Student: The target is spinach small ribosomal subunit protein uS8c.

Target sequence: GKDTIADIITCIRNADMNRKGTVRIVSTNITENIVKILLREGFIENARKHQERNKYFLVLTLRHRRNKKGPYLNTFHLKRVSRPGLRIYSNYQRIPRILGGMGIAILSTSRGIMTDREARLEGIGGEILCYIW

Starting binder: DEDRPLDETDRLMLSVLIESAEESAEEIRKSLEDAERWLDEHPNESVADSIPPDVAAGATVAEQREAFRAMMRSERRVLERLERELEKARRRRQ

A model of the two together, with the target as the first chain:
Amino acid sequence: GKDTIADIITCIRNADMNRKGTVRIVSTNITENIVKILLREGFIENARKHQERNKYFLVLTLRHRRNKKGPYLNTFHLKRVSRPGLRIYSNYQRIPRILGGMGIAILSTSRGIMTDREARLEGIGGEILCYIW
Amino acid sequence: DEDRPLDETDRLMLSVLIESAEESAEEIRKSLEDAERWLDEHPNESVADSIPPDVAAGATVAEQREAFRAMMRSERRVLERLERELEKARRRRQ
């Protein structure tokens, strides 16, 4: 769809809520780079790229703090910030310390997809795509 | 950045972040309530699948349940921090 980021957020949240160990999403340049950040920052355990006929997919392995039986604690939060019709841009000085530094913002900048920390260090701003904690 | 006045873009950004954090706080709160209820309703059942495997190995049911309650206490501290940061964000906005 036109909001690929919203699509992956929905897929990941649904997999988490249904206690699934993996999730498949369509591979695009944007989704690949977001997934690389999630993996590097430790929010997912693994990611692999697959080709099926004429399309590429990413298979994410979610961190398992969930059980198949017994009680469950919800500790993974990935939220859309910018969306079609309401884009949120920030220069490097305005990039918020989100909730006192509890999480990570993911930005689209002129130098690519990066975290709020990376954008601050490089002195560049961009569109705030999503937030995770 | 906290010292400069907020413009309309800043207020919009804070509103989006506050809404997202409020949703997360409610999800955590509900998760903790559901977990406490589960433990009360199943007083002697193993929670091995709900704790790290290395902690579960060799642990009695009582030890497993105490480990899970420790995880719940940790998540309650996360919720408390989130609520404090939400209050600060709301005050900053208006």
């Amino acid at each position: 769809g036109k909001d690929t980021i919203a699509d992956i957020i929905t897929c990941i949240r649904n997999a988490d809520m249904n206690r699934k160990g993996t999730v498949r999403i369509v591979s695009t340049n944007i989704t690949e780079n977001i997934v690389k950040i999630l993996l590097r920052e430790g929010f997912i355990e693994n990611a692999r790229k697959h080709q099926e006929r004429n399309k590429y997919f990413l298979v994410l392995t979610l961190r398992h703090r969930r059980n198949k039986k017994g009680p469950y604690l919800n500790t993974f939060h990935l939220k859309r910030v910018s969306r079609p019709g309401l884009r949120i841009y920030s220069n490097y000085q305005r990039i918020p310390r989100i909730l006192g530094g509890m999480g990570i913002a993911i930005l689209s900048t002129s130098r690519g997809i990066m975290t709020d920390r990376e954008a601050r260090l490089e002195g560049i701003g961009g569109e705030i795509l999503c937030y995770i904690w | 950045d906290e010292d400069r006045p907020l413009d309309e873009t800043d207020r919009l950004m804070l509103s989006v972040l506050i809404e997202s954090a409020e949703e997360s706080a409610e999800e955590i709160r509900k998760s903790l309530e559901d977990a406490e209820r589960w433990l009360d309703e199943h007083p002697n059942e193993s929670v091995a699948d709900s704790i790290p495997p290395d902690v579960a190995a060799g642990a009695t049911v009582a030890e497993q349940r105490e480990a899970f309650r420790a995880m719940m206490r940790s998540e309650r501290r996360v919720l408390e921090r989130l609520e404090r940061e939400l209050e600060k964000a709301r005050r900053r906005r208006q």

All structures and binding changes here are predictions, not measurements.

The first trial makes binder mutations R4A, D10E, S20H and D49G. R4 sits near target R94, D10 salt-bridges that arginine, and S20 and D49 touch target K79 and N67, respectively. What happens to affinity?

Tutor: No discernible change is predicted, so the starting binder remains the reference, the design each trial builds on. Binder E10 keeps the bridge and H20 the lysine contact, while A4 and G49 touch little.

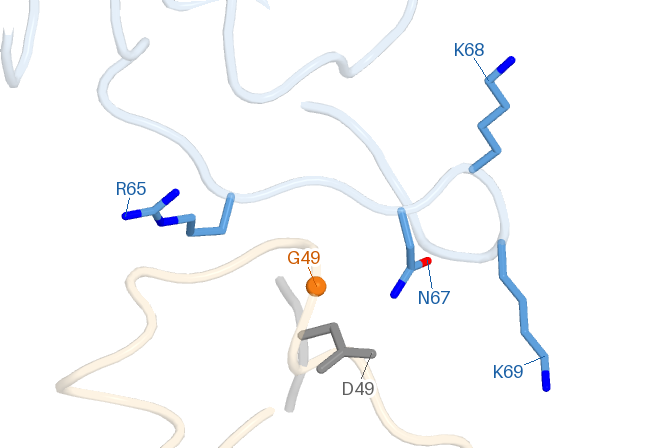
D49G near target R65, N67 and K69, with the old side chain gray, the new orange and target residues blue. Each close-up shows one of several predicted models, with close polar atoms joined by dashes; the text counts only contacts that most of the models share.

Student: Do A21F, A35W, M72F and R81T reduce binding? The original residues respectively touch target L99, graze P71, touch L73 and hydrogen-bond to G100's backbone.

Tutor: Yes, predicted binding falls. Binder F21 and W35 gain contacts, but F72 loses its partner, T81 lacks the hydrogen bond, and the pose shifts. The added bulk may fit poorly, though no mutation is isolated.

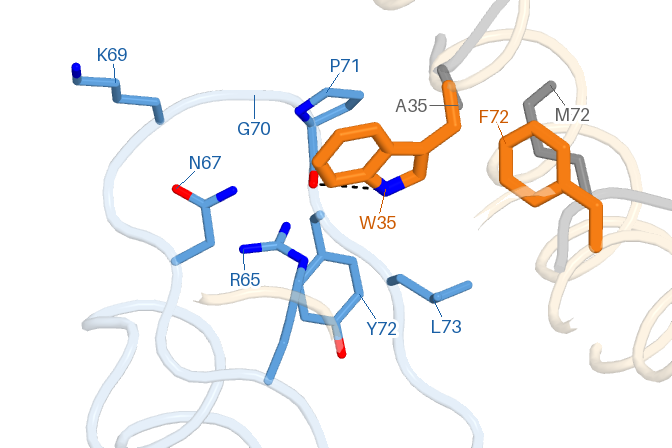
A35W and M72F with target R65, G70, P71 and L73.

Student: Binder D1 grazes target Q93, and binder E27 salt-bridges target R13 and K79. Is D1Y with E27Y an improvement?

Tutor: No, a predicted step backward. Y1 lies along target Q93 to P96, and Y27 meets target N74. Losing a carboxylate between positive side chains plausibly outweighs these gains.

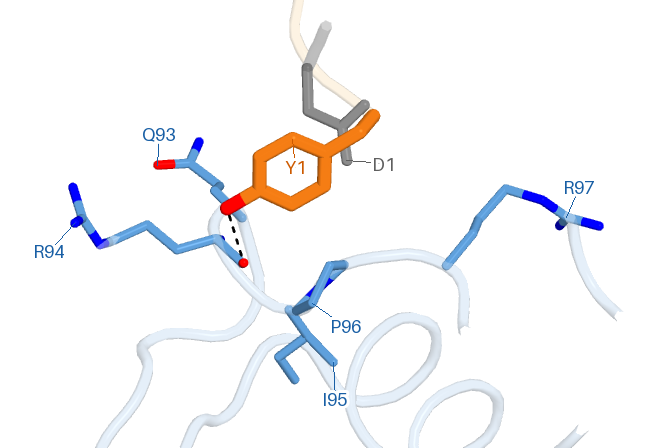
D1Y beside target Q93 through R97.

Student: M71, in the binder's second helix, touches target L73. Does M71R bind more tightly?

Tutor: No, slightly less tightly in the prediction. Arginine keeps that contact, but its charge may suit a leucine neighbor less well.

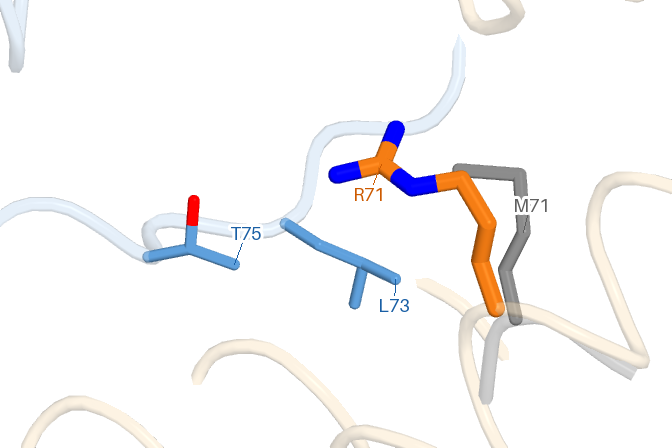
M71R with target L73 and T75.

Student: Binder loop residue I51 has no stable target contact. How does I51L affect affinity?

Tutor: Predicted affinity is essentially unchanged. Leucine only brushes target H64 and R66.

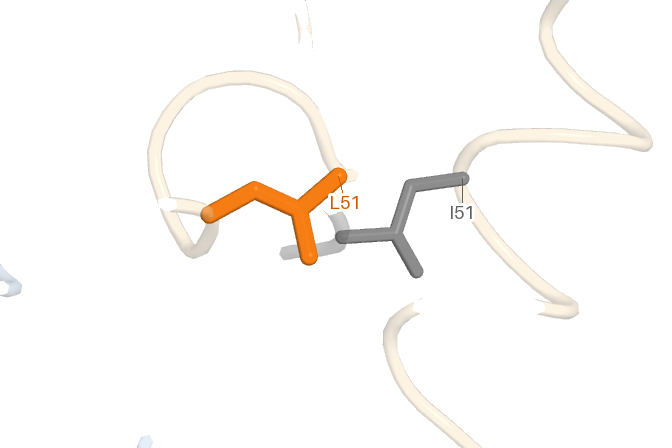
I51L, with no target residue near enough to draw.

Student: W38, in the binder's first helix, rests on target G70 and P71. Does W38Y reduce binding?

Tutor: No, predicted binding holds. Tyrosine covers the same loop and hydrogen-bonds to target G70's backbone, so either ring seems to serve.

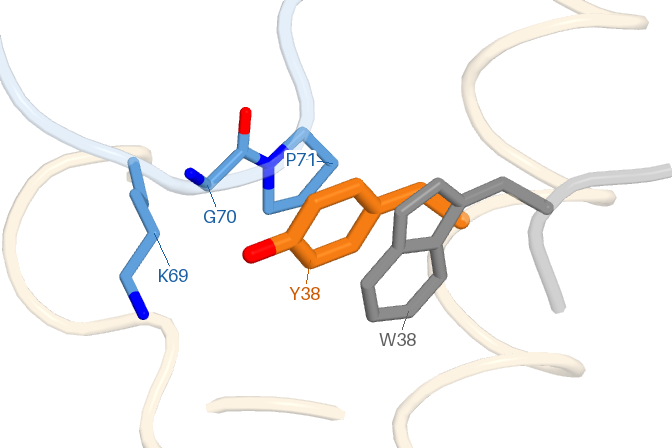
W38Y beside target K69, G70 and P71.

Student: Are E23Q, W38L, R81Y and L82N together an improvement? In order, the old residues contact target K79, G70 and P71, G100 and M102, and M102 and W133.

Tutor: No, a large predicted step backward. The binder cannot be placed reliably, so new contacts are unknown. Removing a salt bridge while making a hydrophobic contact polar could contribute.

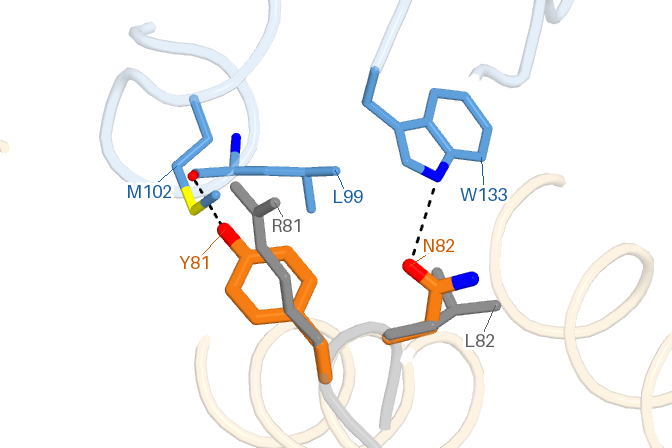
R81Y and L82N near target L99, M102 and W133, with the old binder laid onto the new pose.

Student: Binder M13 lies against target I88, R94, P96 and I128. Does M13Y bind more tightly?

Tutor: No, about as tightly, as modelled. Tyrosine keeps the nonpolar contacts, apparently doing much the same job.

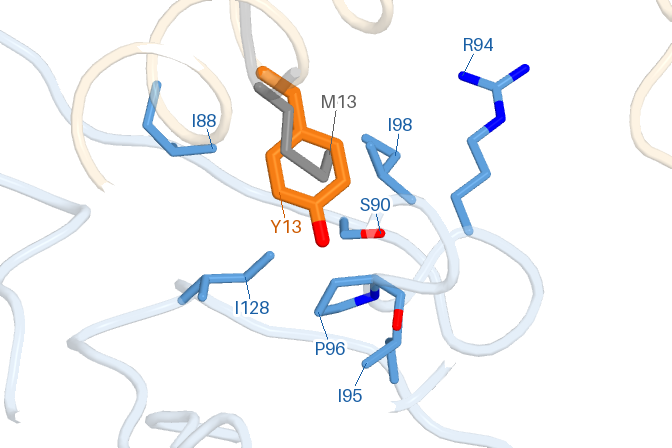
M13Y among target I88, R94, P96 and I128.

Student: What is the effect of M13N at that same site, together with D49G, which removes the side chain touching target N67?

Tutor: Predicted affinity increases, and this becomes the reference. N13 hydrogen-bonds to the backbone of target Y89, while G49 skims target R66 and N67. An amide suits exposed strand backbone, and glycine may relax the binder's loop, but neither is tested alone.

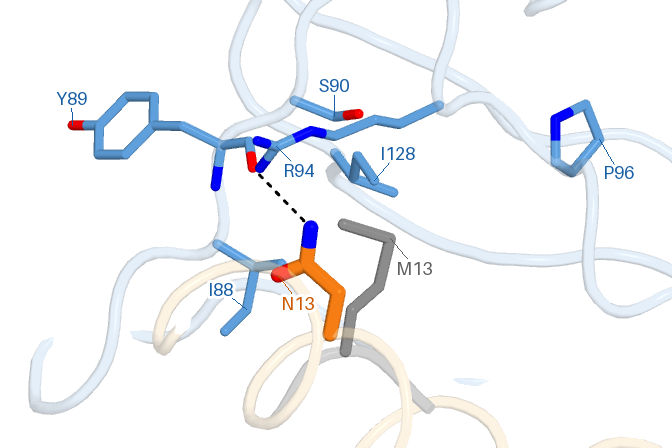
M13N with target I88, Y89 and S90.

Student: Binder S24 touches and hydrogen-bonds to target W133. Does S24L reduce binding?

Tutor: Yes, computed binding drops. Leucine contacts target H77 and W133 but loses the hydrogen bond, suggesting this spot prefers something small and polar.

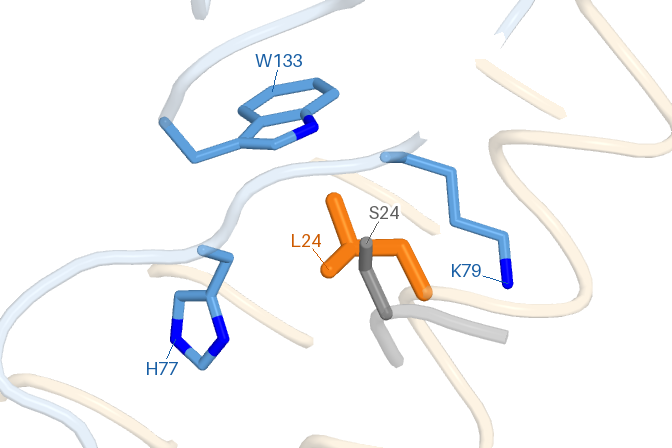
S24L with target H77, K79 and W133.

Student: Do R4E, D10E, V16I and S20L improve on the reference? R4 and D10 still face target R94, V16 touches target V81 and I88, and S20 touches target K79 and W133.

Tutor: Yes, a predicted improvement, and all are kept. L20 adds target Y131 to its contacts, I16 stays on target I88, and E10 rests against target R94, while E4 has no stable partner. Better coverage of the aromatics and less charge repulsion may both help, although binder N13's hydrogen bond disappears.

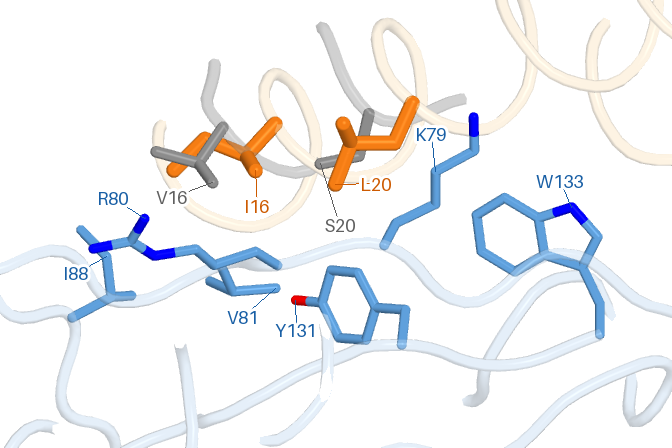
S20L and V16I with target K79, I88, Y131 and W133.

Student: V78, in the binder's second helix, hardly reaches target M102. Does V78W bind more tightly?

Tutor: Yes, tighter binding is predicted, and it joins the reference. Tryptophan lies against target M102 and W133, probably filling space that valine cannot. Binder N13's hydrogen bond also returns.

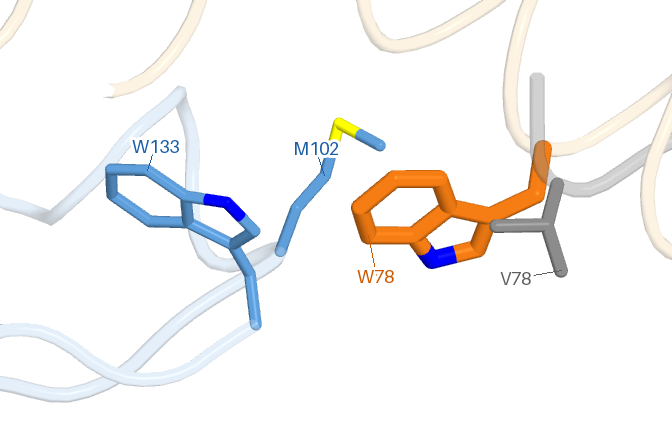
V78W with target M102 and W133.

Student: One helical turn along, binder L82 touches target L99 and M102. What does L82F do to affinity?

Tutor: Predicted affinity increases, so it carries forward. Phenylalanine keeps both partners and reaches target W133, likely extending the same hydrophobic cluster.

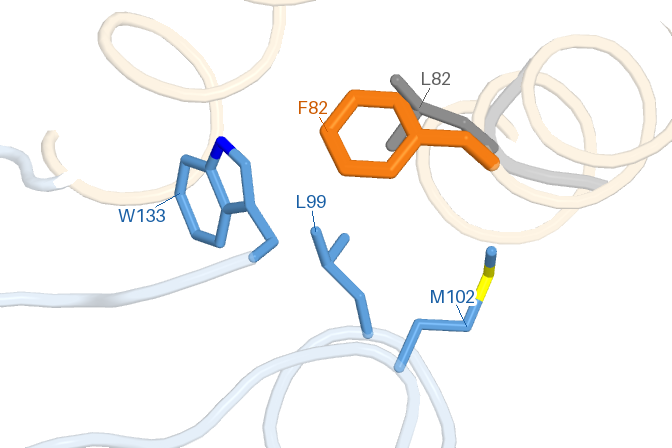
L82F with target L99, M102 and W133.

Student: Binder N13 hydrogen-bonds to target Y89's backbone. Does N13I reduce binding?

Tutor: No, modelled binding holds. Isoleucine touches target I128 instead, so nonpolar contact can apparently replace that bond. The reference keeps asparagine.

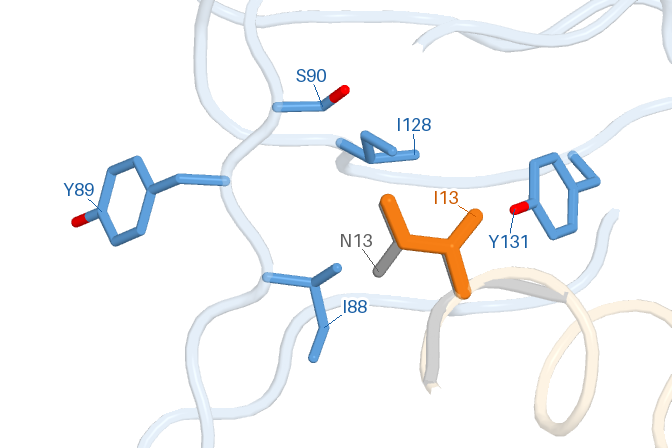
N13I with target I88, Y89 and I128.

Student: Are D7T, E10D, I51L and T60S an improvement? E10 now salt-bridges target R94, I51 grazes target H64, and D7 and T60 have no stable target partners.

Tutor: No, they are predicted to be roughly equal. Binder D10 preserves the bridge and the others touch little or nothing, which probably explains it.

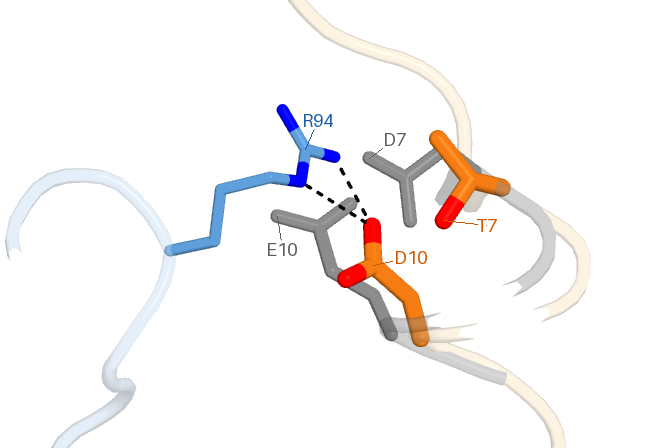
E10D and D7T near target R94.

Student: Binder W38 covers target G70 and P71, while binder M71 now only skims target H64 and L73. Does W38M with M71W bind more tightly?

Tutor: No, slightly less tightly by prediction. M38 keeps its contacts, and W71 presses on both of its neighbors, hydrogen-bonding to target H64. These contacts don't explain the dip.

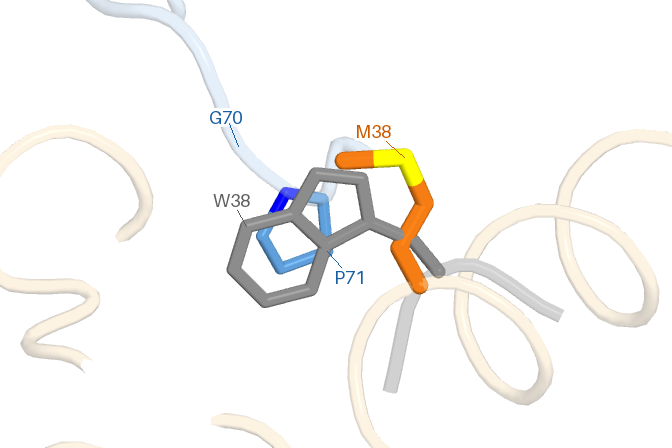
W38M beside target G70 and P71.

Student: Binder G49 lightly brushes target H64, R66 and N67. How does G49P affect affinity?

Tutor: There is no discernible predicted effect. Proline settles against target N67, and the loop seems to tolerate its stiffness.

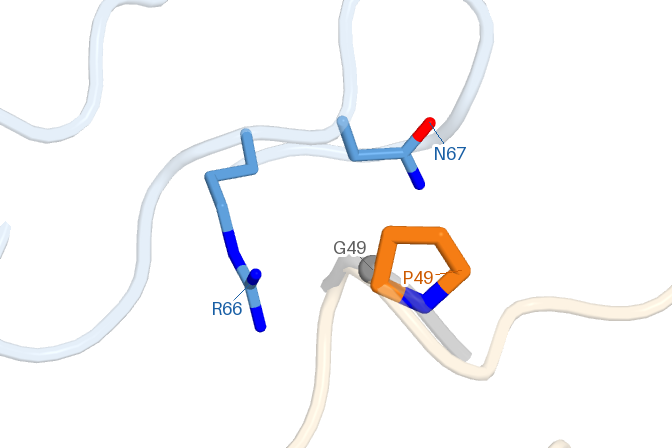
G49P with target R66 and N67.

Student: Binder L12 now scarcely meets target I88. Does L12Q reduce binding?

Tutor: No, binding is expected to hold. Glutamine makes no stable target contact, but there is probably little to lose.

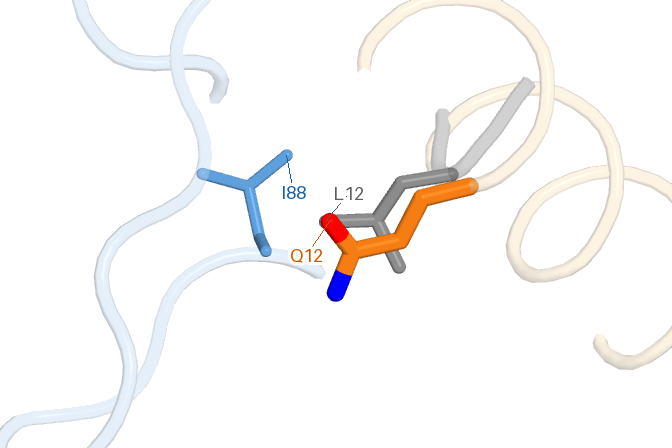
L12Q near target I88.

Student: Binder I51 grazes target H64. Is I51L alone an improvement on the current reference?

Tutor: No, the prediction is roughly equal. L51 hydrogen-bonds to target R66 through its backbone, with no evident benefit.

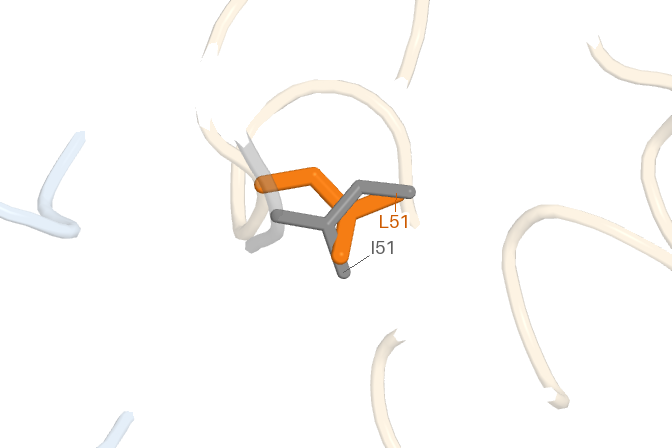
I51L, with no target residue within drawing range.

Student: Which design is best overall?

Tutor: The reference reached with L82F, which also carries R4E, D10E, M13N, V16I, S20L, D49G and V78W. It is predicted to bind far better than the start, with a confidently modelled interface.

Final binder: DEDEPLDETERLNLSILIELAEESAEEIRKSLEDAERWLDEHPNESVAGSIPPDVAAGATVAEQREAFRAMMRSERRWLERFERELEKARRRRQ

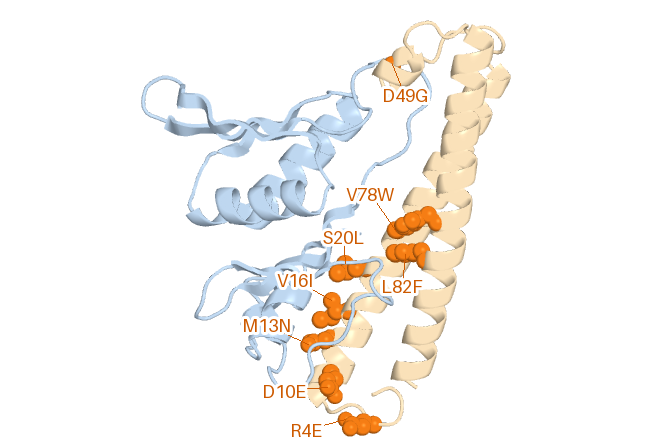
The final complex, with the target pale blue, the binder pale orange and side chains that differ from the start as orange spheres.

Student: What does this target want from a binder?

Tutor: Most clearly, the predictions favor large aromatics at binder positions 78 and 82, over the hydrophobic patch of target L99, M102 and W133. Each helps as a single mutation. From the first helix, nonpolar I16, L17 and L20 extend that coverage to target I88 and Y131.

Around this patch, the favored design keeps a small hydrogen-bonding residue at binder position 24, acids at 23 and 27 for target K79, and acids at 4 and 10 for target R94. An aromatic at binder position 38 covers target G70 and P71, while binder F68 and M72 hold target L73. Binder position 13 accepts polar or nonpolar side chains, and 12, 49 and 51 appear tolerant.

The predictions argue against leucine at binder position 24 and, mildly, arginine at 71. Removing the acids facing target K79, making binder position 82 polar, or adding several bulky residues at once also looks risky, though that evidence comes only from combined mutations.